Mutating a nanobody against a bacterial nucleotidyltransferase domain

The target was a bacterial polymerase beta nucleotidyltransferase domain-containing protein.

Target sequence: MQIIADTLRPYAKKITTIGLFGSRATGTYRENSDIDLVLYGTLDENDVDHLHTLFEESSLPVKVDVMAYHLIDYPPLKAHVTAVMRPLFSKGNDFDPL

Starting nanobody, numbered sequentially along the chain: QVQLVESGGGLVQAGGSLRLSCAASRRISYRYIMAWFRQAPGKEREFVAKIRLRDDETTYGDSVKGRFTISRDKGKNTVYLQMDSLKPEDTAVYYCAAFHELFDAENPNEAEYWGQGTQVTVSS

Predicted starting complex, target first:
Amino acid sequence: MQIIADTLRPYAKKITTIGLFGSRATGTYRENSDIDLVLYGTLDENDVDHLHTLFEESSLPVKVDVMAYHLIDYPPLKAHVTAVMRPLFSKGNDFDPL
Amino acid sequence: QVQLVESGGGLVQAGGSLRLSCAASRRISYRYIMAWFRQAPGKEREFVAKIRLRDDETTYGDSVKGRFTISRDKGKNTVYLQMDSLKPEDTAVYYCAAFHELFDAENPNEAEYWGQGTQVTVSS
């Protein structure tokens, strides 16, 4: 998780909540499963593209997929994310910035 | 917002070949499946082929298996459909589509993005 937080840090002011979805949120994952992140906030599409690059260059041993919640255009996907998302960090908690 | 733009359609004689391209305006996550569908006049959209971006696994509709090949250029956000041994019944508008892997990429109602289509006409 610290590598994830370090990778997201350049965008901390544009992120209000970091969430998991996919197999890691539903408990069906294996140790080598990819990580599906959903980010709430004000990220634009270029920010998301840059985050994909940062995660590819990171030292994480698994792949990380990144979505910005407000940029999801397909309502069934947005509904699925809302239903299964598990928050890792939200602004309004006494949390260090990412 | 991803825009998908198909190209490469045209008129070809039966037994000929065409190569379709689908260019995406932005990077598409490896969590997606890219697919080709086709629609002949008066018919519903028919699944043609799909490629899973995570590992390039491919699946084909029965009517095109062995004649069509889906592939992609990992560096250029582009998916291809090589169509060989074309038949008059392959005449249709061909559409590129993108699906998140959570959804059924053989069901056209579950696509997140669609291209505008490119016409393929196979003369006898």
């Amino acid at each position: 998780m610290q590598i994830i937080a370090d990778t997201l840090r350049p965008y901390a002011k544009k992120i209000t909540t970091i969430g998991l979805f996919g197999s890691r949120a539903t408990g069906t994952y294996r140790e080598n499963s990819d990580i599906d992140l959903v980010l709430y906030g004000t990220l634009d599409e270029n920010d998301v593209d840059h985050l994909h690059t940062l995660f590819e260059e990171s030292s994480l041993p698994v792949k990380v997929d990144v979505m910005a919640y407000h940029l999801i255009d397909y309502p069934p996907l947005k509904a699925h994310v809302t239903a299964v998302m598990r928050p890792l960090f939200s602004k309004g908690n006494d949390f260090d910035p990412l | 917002q991803v825009q998908l733009v198909e190209s490469g359609g045209g008129l070809v004689q039966a037994g000929g070949s065409l190569r379709l391209s689908c260019a995406a305006s932005r990077r598409i996550s490896y969590r997606y499946i890219m697919a080709w569908f086709r629609q002949a006049p008066g018919k519903e959209r028919e699944f043609v082929a799909k490629i899973r971006l995570r590992d390039d696994e491919t699946t084909y509709g029965d009517s095109v298996k062995g004649r069509f090949t889906i592939s992609r250029d990992k560096g250029k956000n582009t998916v291809y459909l090589q169509m060989d041994s074309l038949k008059p019944e392959d005449t249709a508008v061909y559409y590129c589509a993108a699906f998140h892997e959570l959804f059924d990429a053989e069901n056209p109602n579950e696509a997140e993005y669609w291209g505008q289509g490119t016409q393929v006409t196979v003369s006898s």

All structures and binding outcomes described here were predicted by computation, and none came from an experiment.

The first step changed the nanobody's arginine 26 to histidine, arginine 54 to methionine and phenylalanine 103 to isoleucine. Predicted affinity was much lower. Arg26 in CDR1 had formed salt bridges with target Glu45 and Asp49, Arg54 in CDR2 had paired with target Asp34, and Phe103 in CDR3 had rested against target Tyr74, Pro76 and Leu77. The variant could not be placed reliably, so the starting design remained the template, the best design so far on which each step was built.

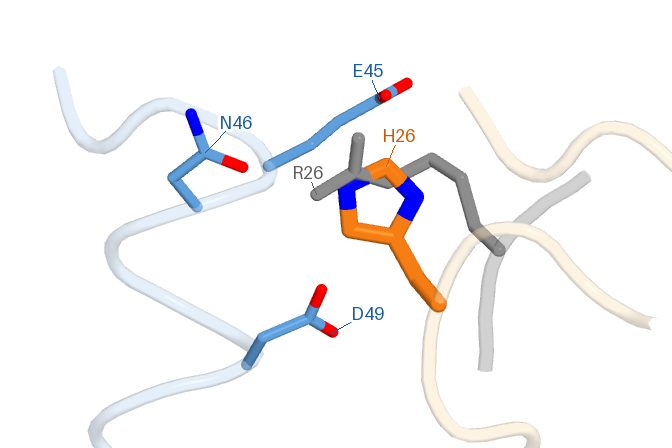
Arginine 26 to histidine near target Glu45, Asn46 and Asp49, with the old side chain gray, the new one orange and target residues blue. Each close-up shows one of several predicted models, with close polar atoms joined by dashes; the text counts only contacts that most of the models share.

Next came arginine 54 to lysine, phenylalanine 103 to asparagine and tyrosine 113 to alanine. The modelled interface deteriorated sharply, and no dependable pose emerged. Lysine preserved the charge at 54, and Tyr113 in CDR3 had only grazed target Asp73. Suspicion therefore fell on the small, polar asparagine, a poor substitute for a ring on a hydrophobic patch.

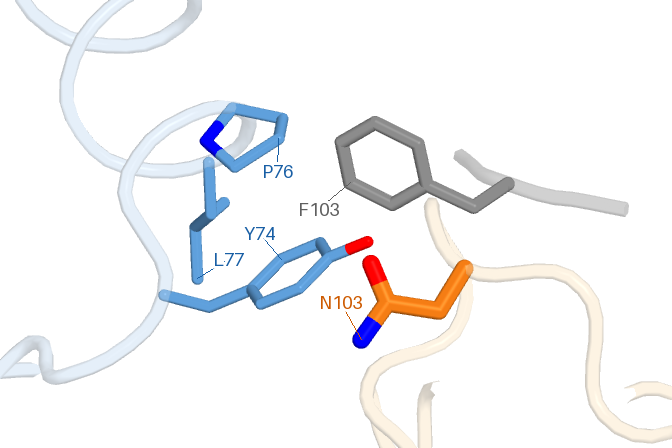
Phenylalanine 103 to asparagine beside target Tyr74, Pro76 and Leu77.

Histidine 100 to lysine, tried alone, was computed to be highly unfavorable. This CDR3 histidine had lain against target Leu77, and the lysine variant found no convincing position. A flexible, charged chain probably could not replace a compact ring beside leucine, even on a target rich in acids.

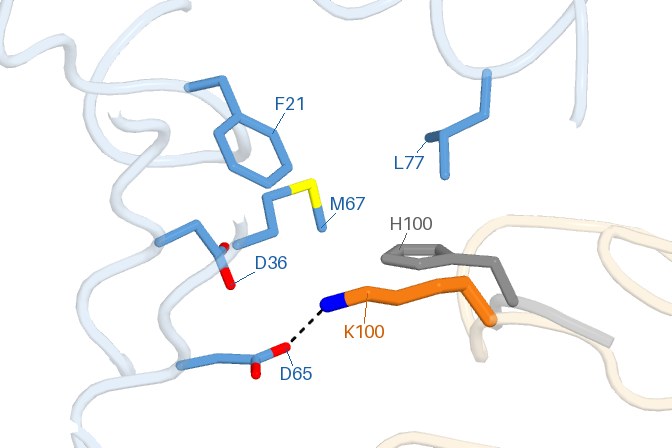
Histidine 100 to lysine among target Phe21, Asp36, Asp65, Met67 and Leu77.

Arginine 26 to histidine was then made by itself, and predicted affinity was higher. Histidine gave up the salt bridges and the hydrogen bonds to target Asn46 and the Glu45 backbone, but lay against Glu45 and Asp49 and hydrogen bonded to the latter. Elsewhere, the backbone of nanobody Arg27 bonded to target Asp49 and nanobody Glu112 to the backbone of target Asp73, while nanobody Glu110 lost its backbone bond to target Tyr74. The gain may have come from this wider resettling. His26 entered the template.

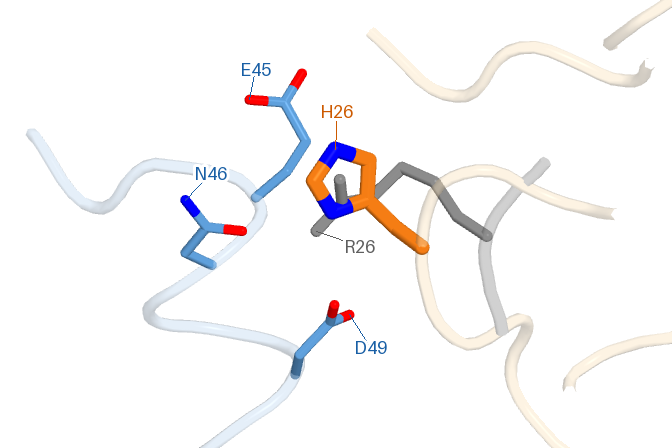
Arginine 26 to histidine beside target Glu45, Asn46 and Asp49.

Combining histidine 26 to tyrosine with phenylalanine 103 to arginine was predicted to destabilize the complex severely. The binding pose became uncertain. Tyrosine might have been too long to reproduce the bond to target Asp49, and arginine brought charge to the patch around target Pro76, but the effects could not be separated.

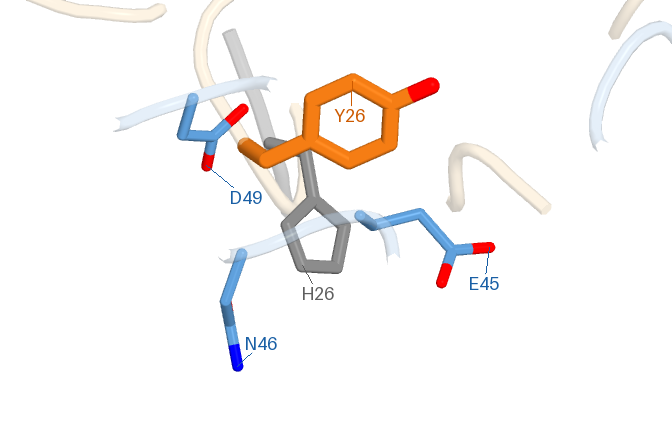
Histidine 26 to tyrosine, laid onto the earlier design's pose, near target Glu45, Asn46 and Asp49.

Tyrosine 30 to histidine with tyrosine 113 to valine was expected to reduce affinity. Tyr30 in CDR1 had hydrogen bonded to target Asp34 and covered Lys63 and Asp65, while Tyr113 now leaned on target Asp73. Both replacements were smaller and may have covered less surface, though no trustworthy pose was available to show it.

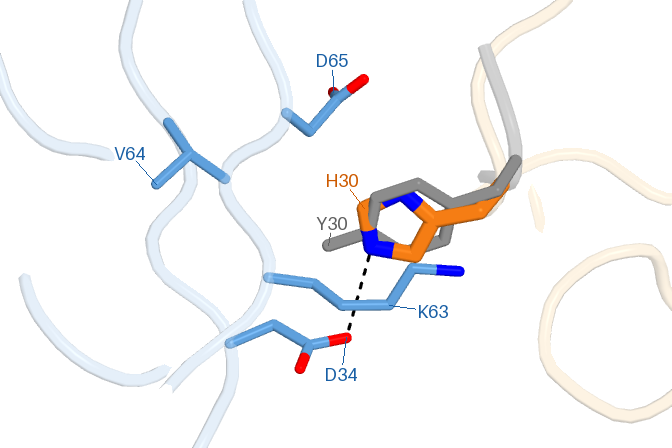
Tyrosine 30 to histidine near target Asp34, Lys63, Val64 and Asp65.

With leucine 102 to asparagine, the modelled interface deteriorated greatly. Leu102 in CDR3 had nestled against target His80, and without it the nanobody had no well-defined placement. Because asparagine is close to leucine in size, the result suggested a need for nonpolar character.

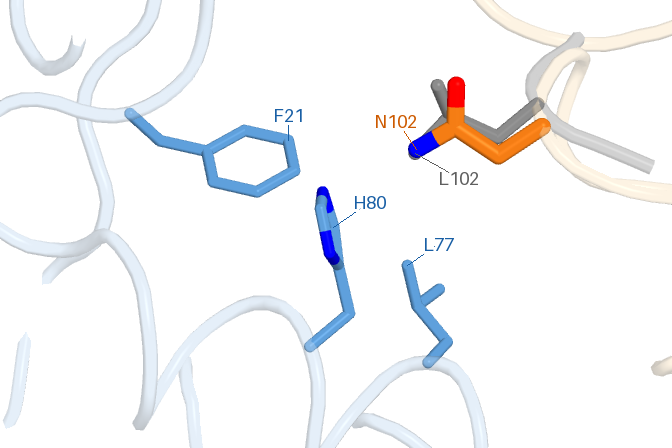
Leucine 102 to asparagine near target Phe21, Leu77 and His80.

The next step paired histidine 100 to glutamine with glutamate 112 to aspartate, and was computed to be very unfavorable. The complex could not be modelled with confidence. Glutamine removed the ring beside target Leu77, while the shorter aspartate may have fallen short of target Asp73 and Tyr74, which Glu112 in CDR3 had touched.

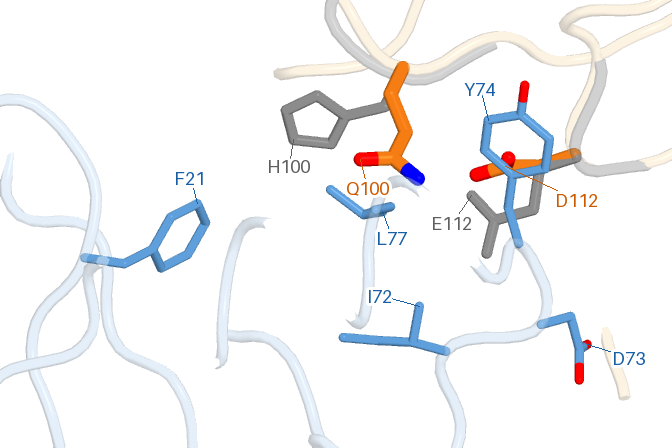
Glutamate 112 to aspartate and histidine 100 to glutamine, laid onto the earlier design's pose, near target Phe21, Asp73, Tyr74 and Leu77.

Serine 29 to phenylalanine together with glutamate 112 to glutamine gave a far lower predicted affinity and no reliable pose. Ser29 in CDR1 had hydrogen bonded to target Asp65, which a bulky phenyl ring could not do and might obstruct. Glutamine kept the shape of glutamate and seemed the milder change.

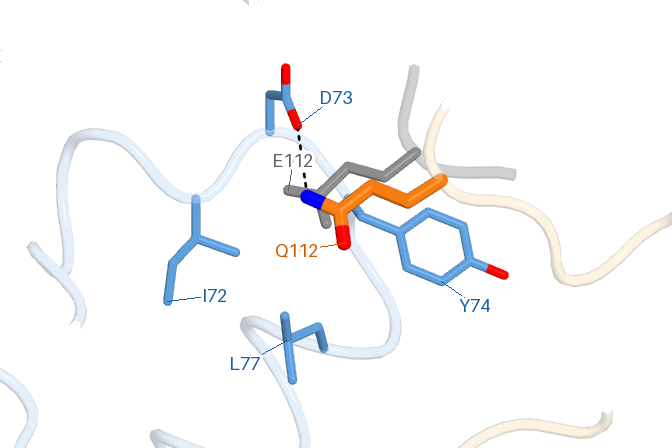
Glutamate 112 to glutamine near target Ile72, Asp73, Tyr74 and Leu77.

The single mutation of arginine 31 to histidine was predicted to destabilize the complex. From CDR1, Arg31 had formed salt bridges with target Asp34 and Asp36 and lain along Asp65. The variant's placement was unresolved, but a short, mostly neutral histidine was presumably a weak partner for this cluster of acids.

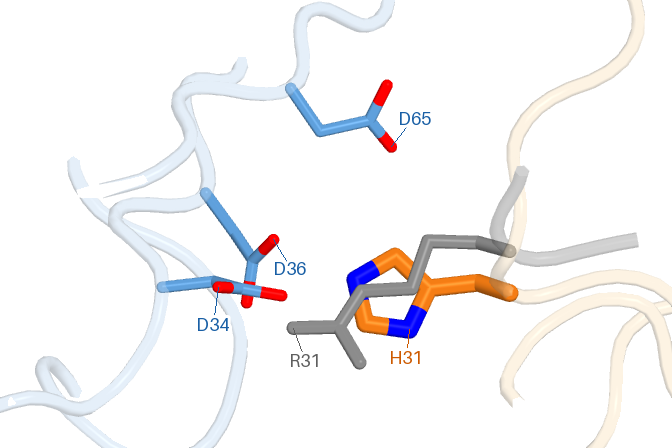
Arginine 31 to histidine facing target Asp34, Asp36 and Asp65.

Serine 29 to glycine, tyrosine 30 to tryptophan and glutamate 110 to aspartate left predicted affinity essentially unchanged. Glycine lost the hydrogen bond to target Asp65. Tryptophan lost the bond to target Asp34 but extended onto Val64, bonding to that residue's backbone and, through its own backbone, to Asp65. In CDR3, Asp110 bonded to target Tyr74, which glutamate had merely brushed. Gains and losses apparently balanced, and the template was kept.

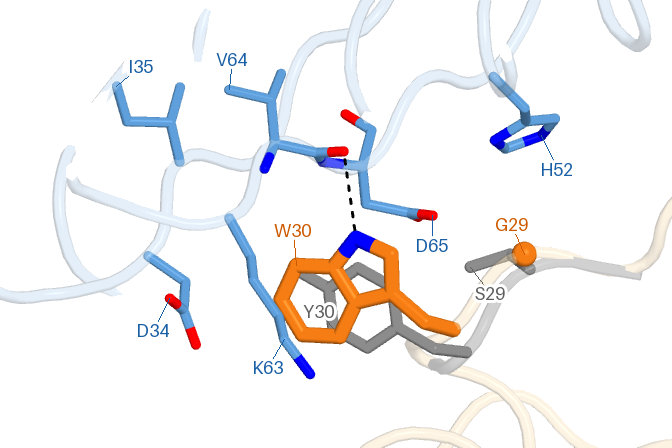
Tyrosine 30 to tryptophan and serine 29 to glycine near target Asp34, His52, Lys63, Val64 and Asp65.

Histidine 100 to tryptophan with phenylalanine 103 to methionine was expected to reduce affinity drastically. No credible pose was found. Both new residues could make hydrophobic contacts, so shape probably mattered around target Leu77: tryptophan may have crowded the site, or methionine may have lacked the necessary flat face.

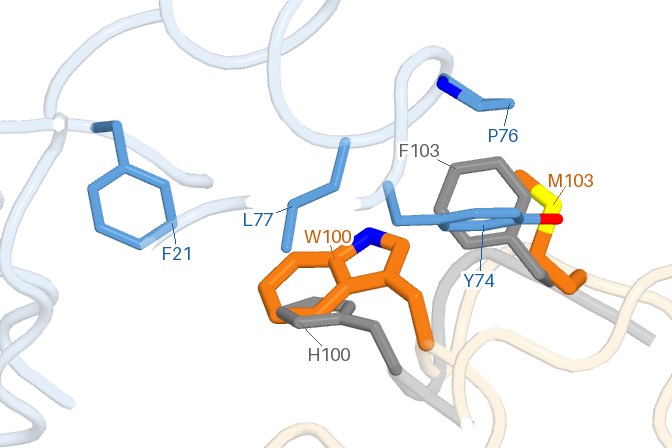
Histidine 100 to tryptophan and phenylalanine 103 to methionine near target Phe21, Tyr74, Pro76 and Leu77.

When tyrosine 30 to phenylalanine was combined with arginine 54 to serine, the modelled interface improved. The hydrogen bond and salt bridge that these residues had made with target Asp34 both disappeared. Phe30 instead spread over target Asp34, Lys63, Val64 and Asp65, the backbone of Ser54 bonded to target Lys63, and nanobody Tyr113 gained a bond to target Asp73. A closer fit may have outweighed the lost polar contacts. Both mutations joined the template, and the dispensability of Arg54 pointed further to Phe103 as the costly loss in the first two steps.

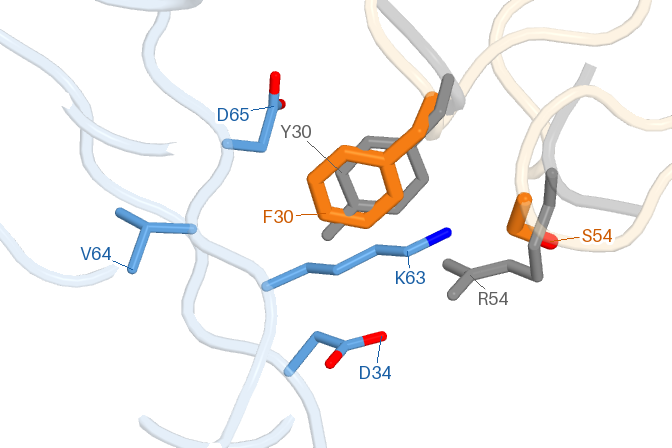
Tyrosine 30 to phenylalanine and arginine 54 to serine near target Asp34, Lys63, Val64 and Asp65.

Histidine 26 to arginine, phenylalanine 30 to serine and glutamate 110 to glutamine were together computed to be strongly unfavorable. The nanobody lost any clear placement. Arginine had been accommodated at 26 before, and Glu110 had hardly reached target Tyr74, so removing the ring over target Lys63 to Asp65 was the likeliest cause.

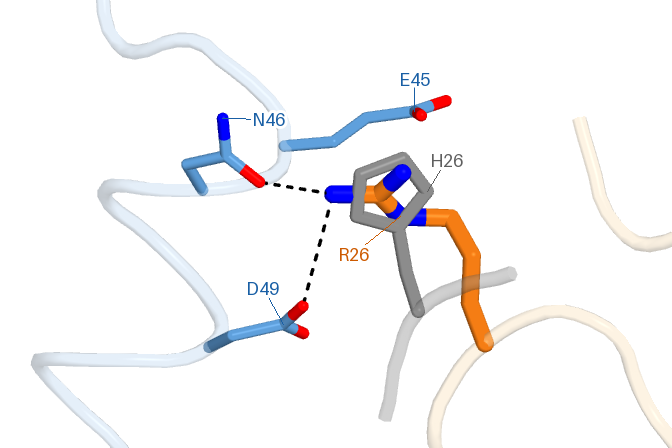
Histidine 26 to arginine near target Glu45, Asn46 and Asp49.

Predicted affinity was also much lower with phenylalanine 30 to isoleucine, glutamate 112 to leucine and tyrosine 113 to glutamate. The pose was too doubtful to interpret. The mutations removed the ring at 30, eliminated the side chains that had bonded to target Asp73 and put a new negative charge near that acid, and any of these could have contributed.

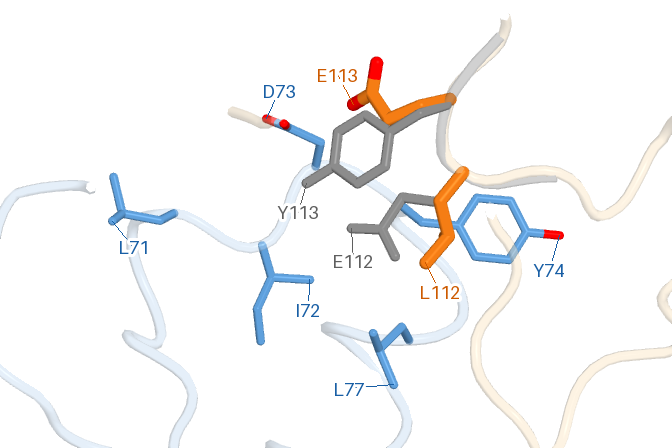
Glutamate 112 to leucine and tyrosine 113 to glutamate, laid onto the earlier design's pose, near target Ile72, Asp73, Tyr74 and Leu77.

Histidine 26 to arginine, isoleucine 33 to tyrosine and glutamate 112 to glutamine were predicted to stabilize the complex greatly. Arg26 recovered its salt bridge with target Asp49 and its bond to the Glu45 backbone, although nanobody Arg27 lost contact with Asp49. Gln112 stayed against target Tyr74 and bonded to Asp73 itself instead of its backbone, plausibly because the neutral amide relieved repulsion between acids. Nanobody Glu110 regained its backbone bond to Tyr74. Position 33 in CDR1 had no consistent target contact before or after, so any effect there was probably indirect. No mutation could be credited alone, and all three entered the template.

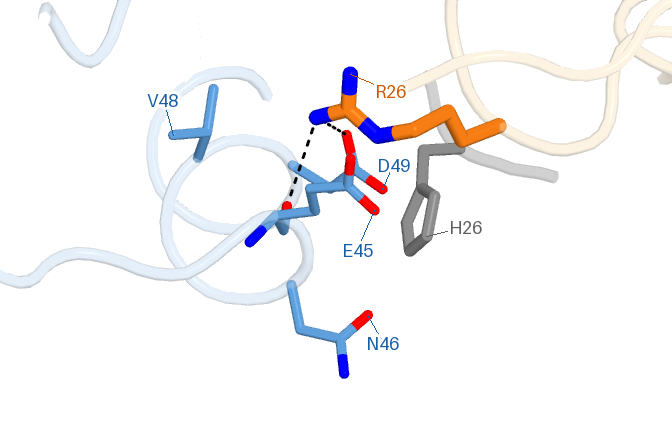
Histidine 26 to arginine beside target Glu45, Asn46, Val48 and Asp49.

Glutamine 112 to tryptophan was expected to reduce affinity substantially. Tryptophan still bonded to target Asp73 and touched Tyr74, and it also reached Ile72 and Leu77. These contacts did not explain the loss, though the large ring may have strained the neighboring CDR3 residues.

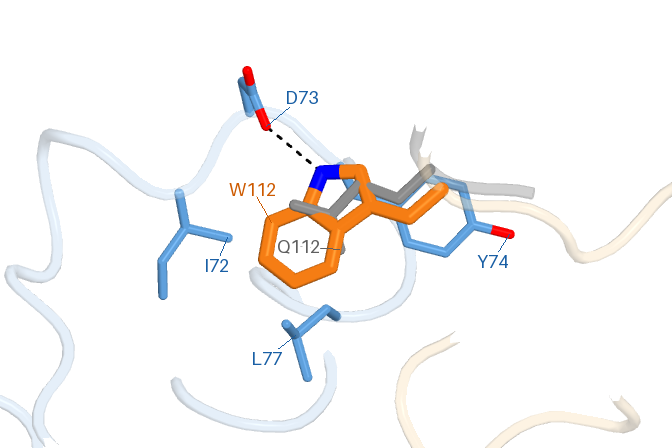
Glutamine 112 to tryptophan among target Ile72, Asp73, Tyr74 and Leu77.

Arginine 26 to glycine lowered predicted affinity. The interactions with target Glu45 and Asp49 vanished, and glycine made no lasting contact in their place. Since histidine and arginine had each served in an improved design, the position seemed to benefit from a side chain able to engage these acids.

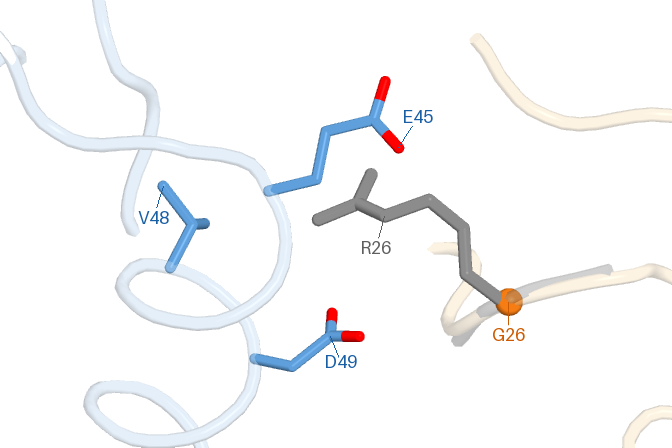
Arginine 26 to glycine near target Glu45, Val48 and Asp49.

With leucine 102 to phenylalanine, phenylalanine 103 to aspartate and tyrosine 113 to tryptophan, the modelled interface deteriorated markedly. Phe102 added target Pro76 and Leu77 to its His80 contact, but Asp103 withdrew from those same two residues, keeping only Tyr74, to which it hydrogen bonded. Trp113 scarcely met target Asp73, and both 113 and Gln112 lost their bonds to it. The new ring apparently could not offset these losses.

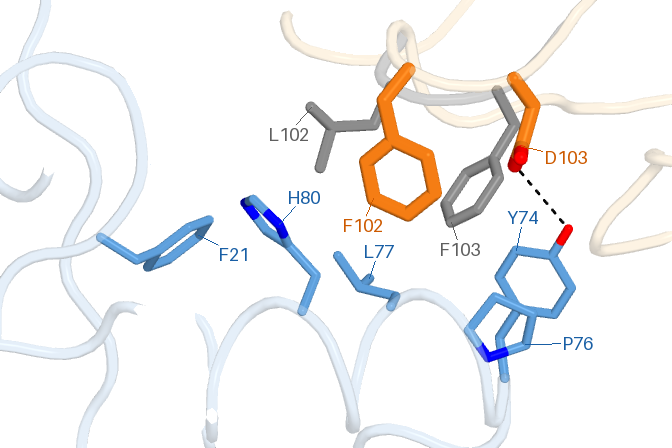
Leucine 102 to phenylalanine and phenylalanine 103 to aspartate near target Phe21, Tyr74, Pro76, Leu77 and His80.

The best design came from the sixteenth step. It differed from the start by Phe30, Tyr33, Ser54 and Gln112, with a confidently modelled interface and a far higher predicted affinity.

Final nanobody: QVQLVESGGGLVQAGGSLRLSCAASRRISFRYYMAWFRQAPGKEREFVAKIRLSDDETTYGDSVKGRFTISRDKGKNTVYLQMDSLKPEDTAVYYCAAFHELFDAENPNEAQYWGQGTQVTVSS

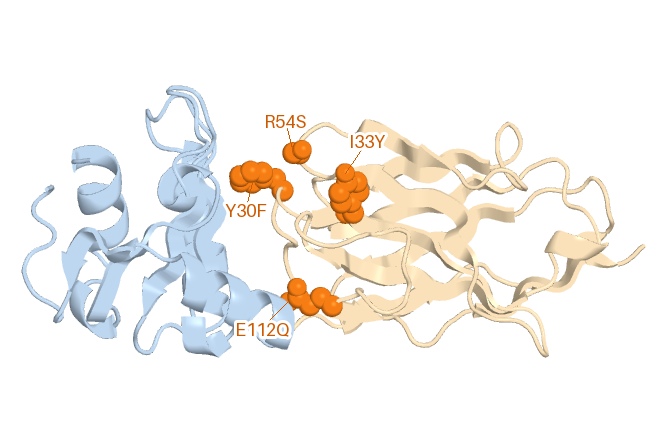
The whole final complex, with the target pale blue, the nanobody pale orange and side chains that differ from the start as orange spheres.

The predictions favored a CDR1 that met the target's acids with positive charges and hydrogen bond donors: Arg31 at Asp36 and Asp34, Arg27 at Glu56, and arginine or histidine at 26 beside Glu45 and Asp49. They favored a small residue at 29 and a large aromatic ring at 30 over target Lys63 to Asp65, while serine sufficed at 54.

In CDR3, they favored His100, Leu102 and Phe103 against target Tyr74, Pro76, Leu77 and His80, with Gln112 and Tyr113 bonding to target Asp73. Every variant that replaced Phe103 fared much worse, although always alongside other mutations. The changes to avoid were lysine at 100, polar residues at 102 or 103, excess bulk at 112, and loss of the ring at 30 or the arginine at 31.